# Reshaping an Antibody Interface on a TonB C-Terminal Domain

The target is a TonB C-terminal domain-containing protein from *Hymenobacter*. The binder is an antibody Fv, made of a heavy-chain and a light-chain variable domain. Every structure and every binding outcome below is a computed prediction, not a laboratory finding. Residues are numbered sequentially along each chain as shown, not by an antibody numbering scheme.

Target: MLPRFWQQTDTARRRESHQFYHFINSQLKYPGNTLRAGIDGILYVHLTIAATGAVSQAMIKRRELKAEGGEDSYAEKGYADLDAEVLRVARFLRFQPNGAATDTITIAYRFRMQ

Starting design: VH: QVQLQHSGGGLEQPGGSLRISCAASGFTITKVAMSWVRQAPGKGLQWVSTITKGRGETHYADSVRGRFTVSRDTSKNMVYLQMNSLRVEDTALYYCVKTLRLYLFWGQGTLVTVSS VL: DIQMTQSPATLSVSPGETVTLSCRASQSLEDDLAWYRHKAGQAPMILVSGAVMRVSGAPARFSGSGYGTEFTLTITSLQSEDFAVYYCLQSNEKPTTFGQGTKVEVK

In the starting model, CDR-L2 of the light chain lay along target residues N25 to P31, with R54 and S56 pairing backbone to backbone with Y30. CDR-H3 of the heavy chain reached target L35, G69 and the C-terminal stretch R112, M113 and Q114. Heavy-chain K98 hydrogen-bonded to the backbone of G69, and heavy-chain V2 met target E71. Each mutant below was compared with the working design, meaning the best design up to that point.

Mutant 1. The first substitution was light-chain D32N, in CDR-L1. Predicted binding was far weaker, and the starting design remained the working design. D32 had formed a salt bridge with target R112. Asparagine is similar in size but carries no charge, so losing that ionic pairing probably contributed. The mutant could not be placed reliably on the target, so its new contacts are unknown.

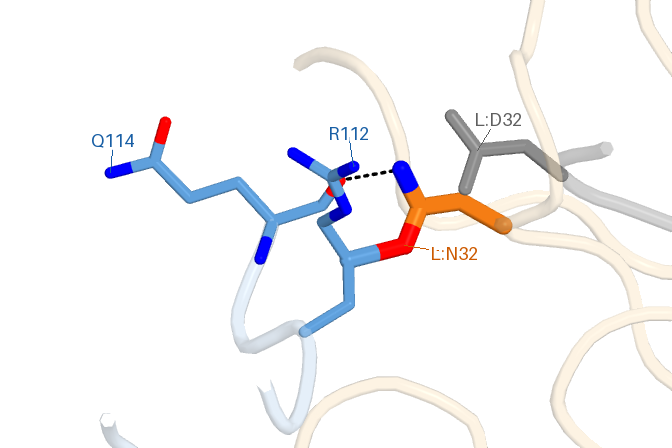
Light-chain D32N near target R112 and Q114, with the old side chain in gray, the new one in orange and target residues in blue. Each close-up shows one of several predicted models, with close polar atoms joined by dashes; only those that persist from model to model count as bonds in the text.

Mutant 2. Two substitutions came together: heavy-chain L100F in CDR-H3 and light-chain S56G in CDR-L2. The pair was superior by the score, and both were carried forward. L100 had packed on target G69 and M113; F100 also covered G38 and Q114, and this broader aromatic contact may have helped. G56 gave up the serine's packing on P31 but kept the backbone pairing with Y30. The two effects cannot be separated here.

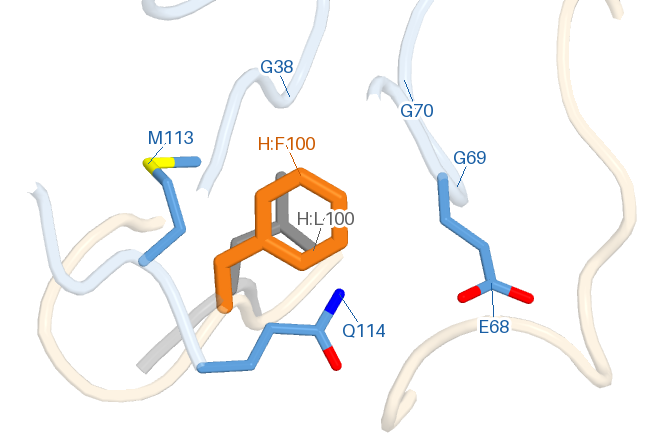
Heavy-chain L100F beside target G38, E68, G69, G70, M113 and Q114.

Mutant 3. Next came heavy-chain Y103R in CDR-H3 with light-chain R54N in CDR-L2. This mutant was far inferior by the score and was dropped. Y103 had packed on target L35 and M113. R103 stayed against L35 and hydrogen-bonded to its backbone, but lost M113, while N54 preserved the pairing with Y30. The whole pose shifted, and F100 lost its packing on G69 and M113. A charged side chain probably suits this largely apolar spot poorly, though R54N may also have contributed.

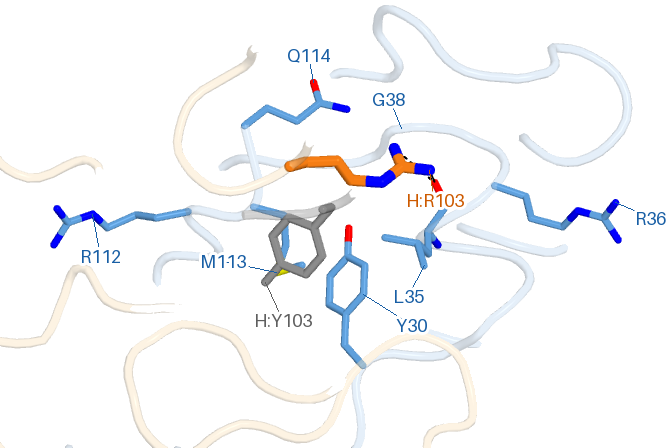
Heavy-chain Y103R with target Y30, L35, R36, G38, R112, M113 and Q114.

Mutant 4. Heavy-chain F27S in CDR-H1 was paired with heavy-chain F100E in CDR-H3. Predicted binding was weaker, so the working design stood. F27 had only grazed target G69 and G70, and S27 made no lasting contact. F100 had covered G38, G69, M113 and Q114, whereas E100 kept only Q114. A salt bridge between light-chain D32 and target R112 appeared, but it may not have made up for the lost aromatic contact. Neither substitution can be blamed alone.

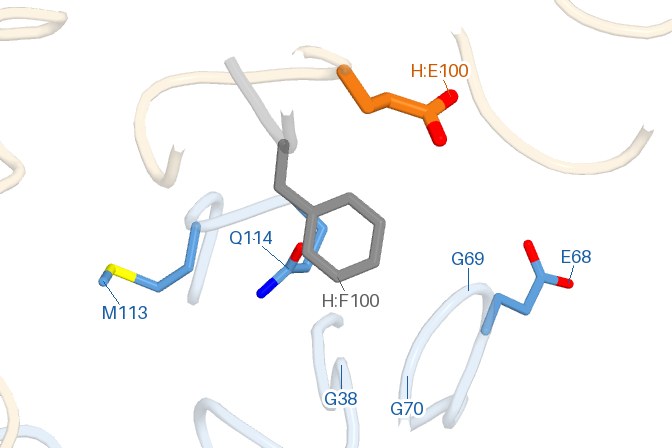
Heavy-chain F100E near target G38, E68, G69, G70, M113 and Q114.

Mutant 5. Two CDR-H3 substitutions, heavy-chain K98L and F105N, were tried together. The result was far inferior by the score, and neither was kept. K98 had hydrogen-bonded to the backbone of target G69, which leucine's side chain cannot do. F105 had packed on L35, where asparagine offers a polar group instead. Either loss could matter, but the model gave no dependable placement from which to judge them.

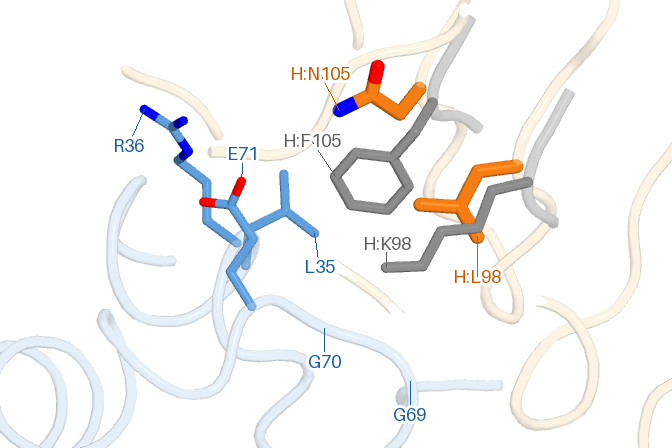
Heavy-chain K98L and F105N with target L35, R36, G69, G70 and E71.

Mutant 6. Heavy-chain F100H in CDR-H3 was combined with light-chain M53I in CDR-L2. Predicted binding fell far below that of the working design, which was retained. F100 had packed on target G38, G69, M113 and Q114, and M53 on L28 and Y30. Histidine is smaller and more polar than phenylalanine, which may have weakened the first patch. With no trustworthy pose for the mutant, the contacts cannot settle the cause.

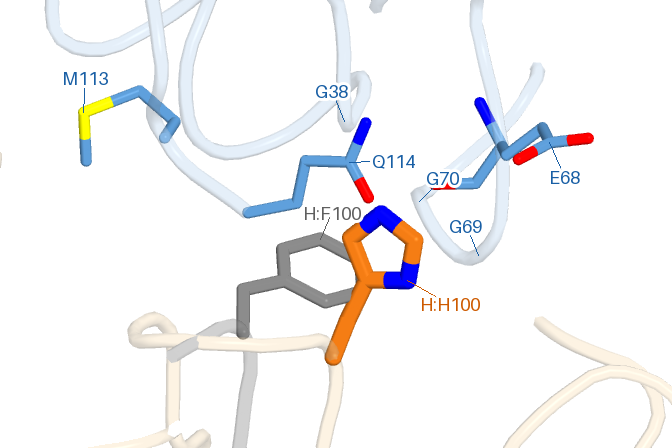
Heavy-chain F100H facing target G38, E68, G69, G70, M113 and Q114.

Mutant 7. The substitutions were heavy-chain K31G in CDR-H1 and heavy-chain Y103Q in CDR-H3. Together they made predicted binding far weaker and were not carried forward. K31 had sat at the edge of contact with target E68 and G69; G31 had no stable contact. Q103 still packed on L35 but lost M113. As with R103, a more polar side chain was probably a poor match for this patch. Heavy-chain R101 gained a salt bridge with target D40, yet the score did not recover.

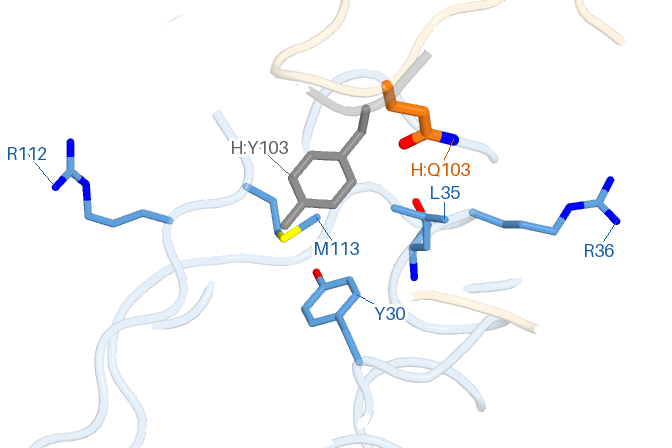
Heavy-chain Y103Q near target Y30, L35, R36, R112 and M113.

Mutant 8. Heavy-chain V32T in CDR-H1 was joined by light-chain V55L in CDR-L2. The mutant was far inferior by the score, leaving the working design unchanged. V32 had packed on target G69, and V55 had touched Y30 and L35 only lightly. Threonine adds polarity at the first site and leucine adds bulk at the second, and either may have been unwelcome. The complex was not modelled reliably, so contacts cannot decide between them.

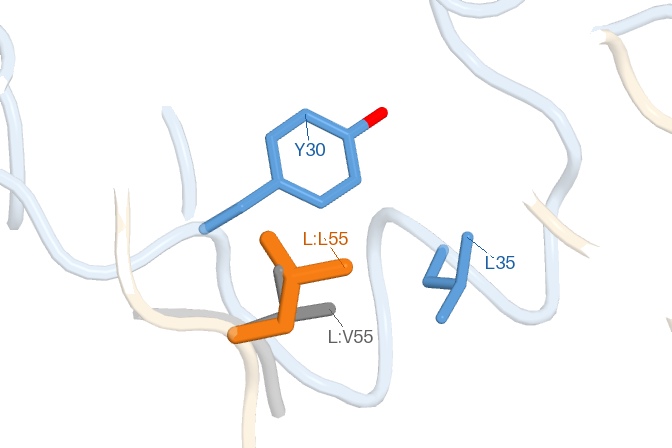
Light-chain V55L beside target Y30 and L35.

Mutant 9. Heavy-chain F100E returned, this time with heavy-chain Y103F, both in CDR-H3. Predicted binding was stronger, and both substitutions entered the working design. E100 now only skirted target Q114, and F103 had no lasting target contact. Around them, heavy-chain L102 packed on M113, heavy-chain L104 on L35, and light-chain V55 on M113. These new apolar contacts may explain the gain. E100 had been part of a weaker mutant before, so its effect appears to depend on its partners.

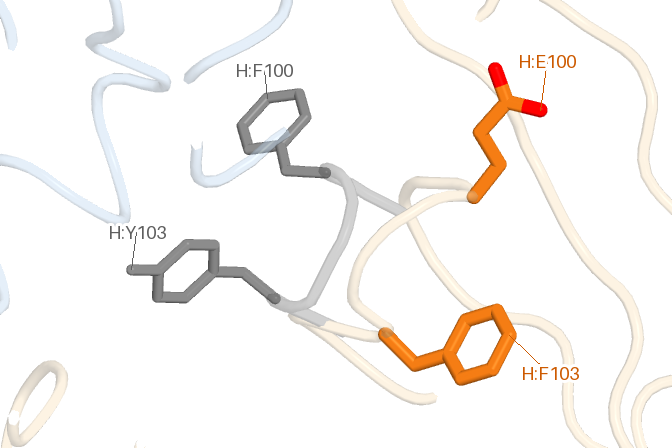
Heavy-chain F100E and Y103F, with the old binder laid onto the new pose and no target residue close enough to be drawn.

Mutant 10. Two CDR-L2 substitutions followed: light-chain V52A and G56S. Predicted binding was far weaker, and both were rejected. A52 still packed on target N25 and S26. S56 kept its backbone pairing with Y30, regained packing on P31 and hydrogen-bonded to the backbone of G32. Heavy-chain F105, however, lost its packing on L35 and R36. That loss may have mattered, but the local gains do not explain so large a drop.

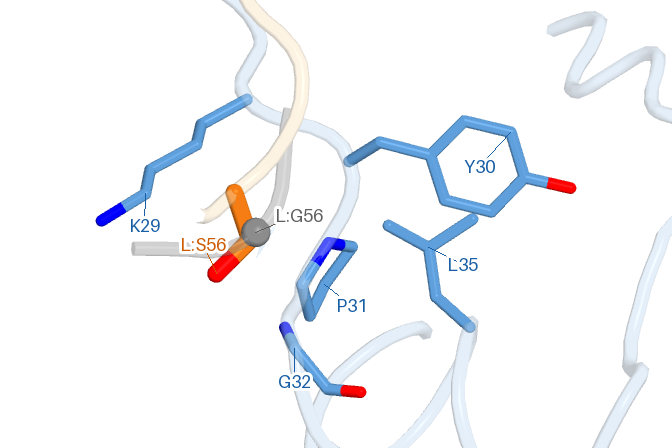
Light-chain G56S with target K29, Y30, P31, G32 and L35.

Mutant 11. A single CDR-H3 substitution, heavy-chain L104Y, was tested. It was inferior by the score, so leucine stayed. Both L104 and Y104 packed on target L35, but with tyrosine in place the neighbouring F105 lost its own packing there. The larger ring may have crowded F105 out. Extra packing by heavy-chain R101 on Q114 did not offset the change.

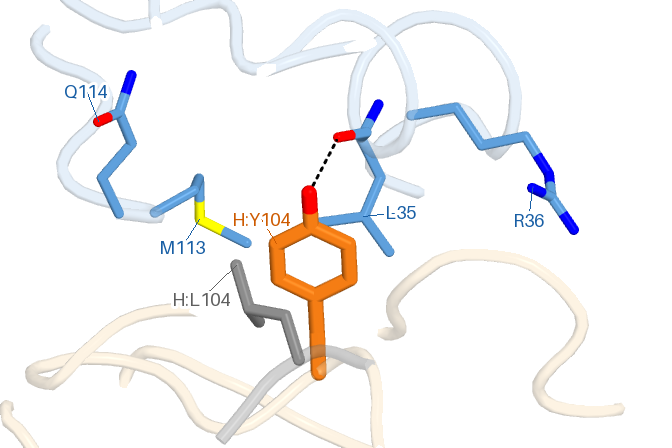
Heavy-chain L104Y near target L35, R36, M113 and Q114.

Mutant 12. Light-chain G56S was then made alone. Predicted binding was again far weaker, and G56 was retained. This isolates the serine as harmful in this working design, without V52A. G56 had paired backbone to backbone with target Y30. Serine's added side chain may be poorly tolerated there, but the model could not place this mutant dependably, so the reason remains open.

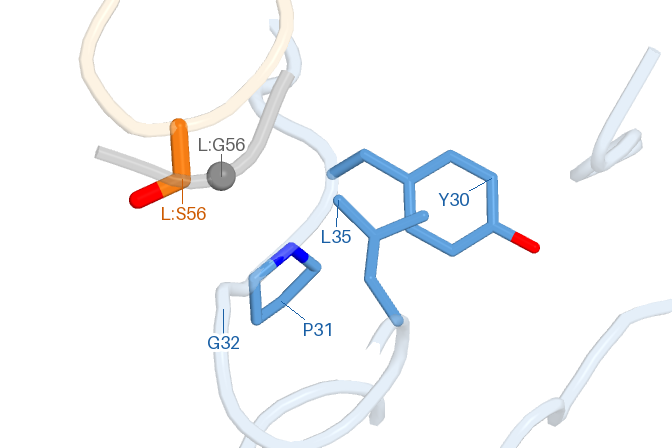
Light-chain G56S close to target Y30, P31, G32 and L35.

Mutant 13. The next single substitution was heavy-chain G26V, in CDR-H1. It was superior by the score and joined the working design. G26 had barely met target G70 and E71, while V26 packed on E71. Nearby, heavy-chain Q1 and V2 lost backbone hydrogen bonds to E71, and V2 lost its packing. Valine supplies a side chain where glycine has none, and that new contact may have outweighed the losses.

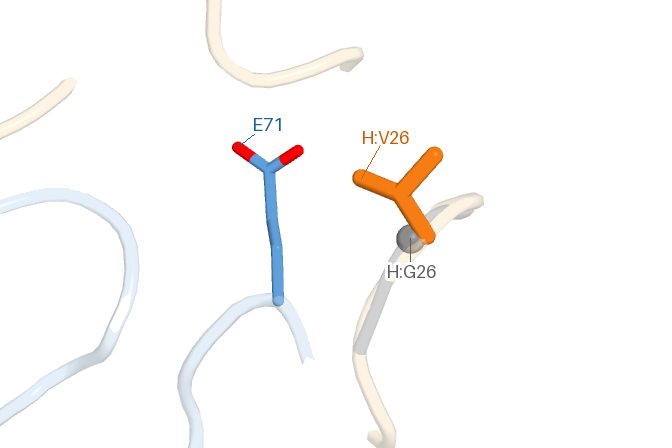
Heavy-chain G26V beside target E71.

Mutant 14. Heavy-chain V26Y in CDR-H1 was combined with heavy-chain R101W in CDR-H3. Predicted binding was far weaker, and V26 and R101 stayed. Y26 still packed on target E71. W101 packed on R112 and M113 but lost arginine's hydrogen bond to the R112 backbone, a plausible cost. Heavy-chain K53 also lost a salt bridge with E68, and L104 and light-chain V55 lost M113. The pair alone cannot show which substitution did the damage.

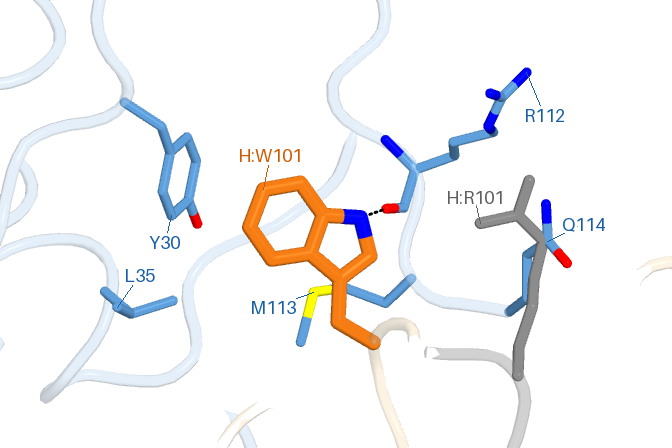
Heavy-chain R101W with target Y30, L35, R112, M113 and Q114, the old binder laid onto the new pose.

Mutant 15. Heavy-chain R101W was next made by itself. It was far inferior by the score, so R101 was kept. The tryptophan is therefore harmful on its own, while Y26 remains unjudged. R101 had hydrogen-bonded to the backbone of target R112 and packed on R112 and Q114, despite the like charge nearby. W101 moved to Y30, G38 and M113, and L104 and F105 lost packing. Loss of arginine's polar contact probably contributed.

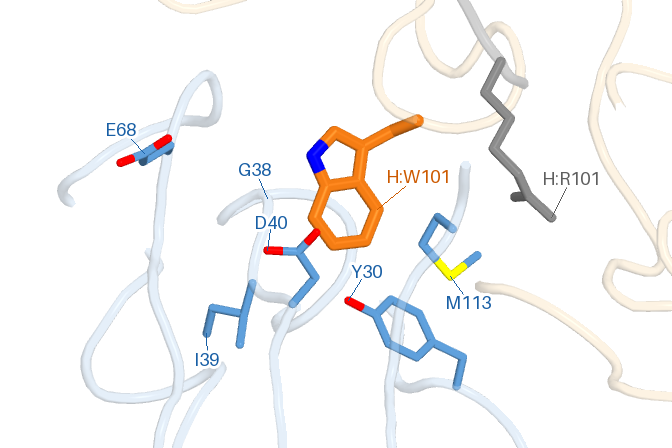
Heavy-chain R101W near target Y30, G38, I39, D40, E68 and M113, the old binder laid onto the new pose.

Mutant 16. Heavy-chain L104F in CDR-H3 accompanied light-chain V55L in CDR-L2. Predicted binding was far weaker, and neither was adopted. F104 kept target L35 and M113 and added Q114; L55 kept M113 but exchanged L35 for Y30. Both side chains grew around the same apolar patch, so crowding is possible. The contacts themselves do not account for the size of the drop.

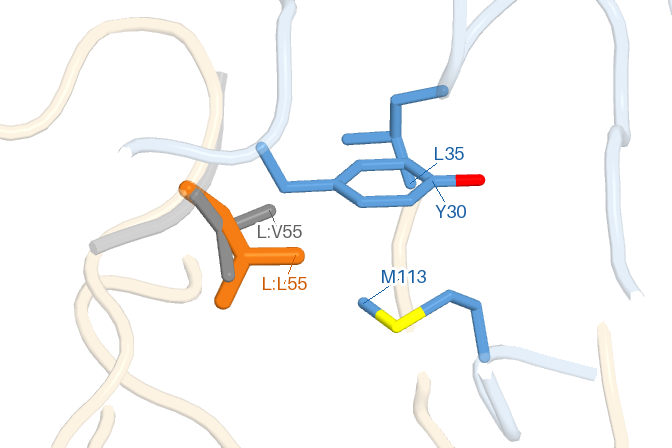
Light-chain V55L with target Y30, L35 and M113.

The best design overall was therefore the one reached with mutant 13. It carries heavy-chain G26V, L100E and Y103F with light-chain S56G, and its predicted binding is far stronger than that of the starting design.

Final design: VH: QVQLQHSGGGLEQPGGSLRISCAASVFTITKVAMSWVRQAPGKGLQWVSTITKGRGETHYADSVRGRFTVSRDTSKNMVYLQMNSLRVEDTALYYCVKTERLFLFWGQGTLVTVSS VL: DIQMTQSPATLSVSPGETVTLSCRASQSLEDDLAWYRHKAGQAPMILVSGAVMRVGGAPARFSGSGYGTEFTLTITSLQSEDFAVYYCLQSNEKPTTFGQGTKVEVK

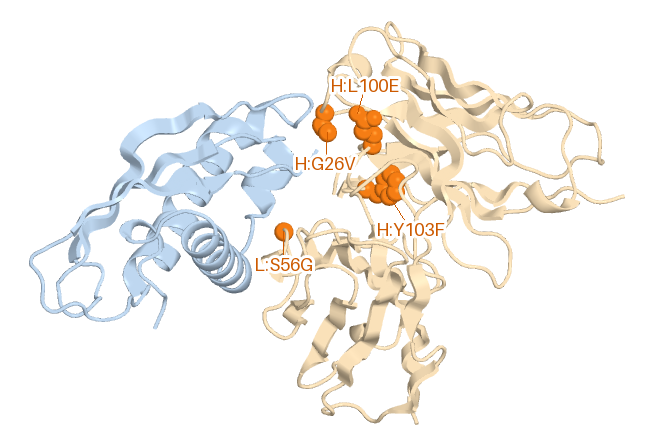
The whole final complex, with the target in pale blue, the binder in pale orange and the side chains that differ from the start as orange spheres.

What the predictions favor is an apolar centre framed by polar anchors. Around target L35 and M113, heavy-chain L102, L104 and F105 and light-chain V55 supply the apolar side chains. Leucine at heavy-chain 104 was preferred to tyrosine; phenylalanine there, and leucine at light-chain 55, appeared only in failing pairs. At heavy-chain 103, phenylalanine belonged to a successful pair, while arginine and glutamine belonged to poor ones, so polar replacements look risky.

At the C-terminal stretch, heavy-chain R101 should stay: its side chain hydrogen-bonds to the backbone of R112, and tryptophan alone was harmful. Heavy-chain K98 reaches the backbone of G69 and K53 pairs with acidic E68, so both positions suit a long, positively charged side chain, though K98 was tested only alongside another change and K53 never. Small, apolar valine at heavy-chain 26 is favored against E71.

Along N25 to Y30, CDR-L2 works through V52 and M53 packing and the backbone pairing of R54 and G56. Glycine at 56 is clearly favored over serine in the improved design. Two cautions remain. Heavy-chain E100 helped only beside F103, so it should not be treated as good in itself. Light-chain D32 mattered in the starting design, but its salt bridge with R112 is absent from the final model, so its present role is uncertain.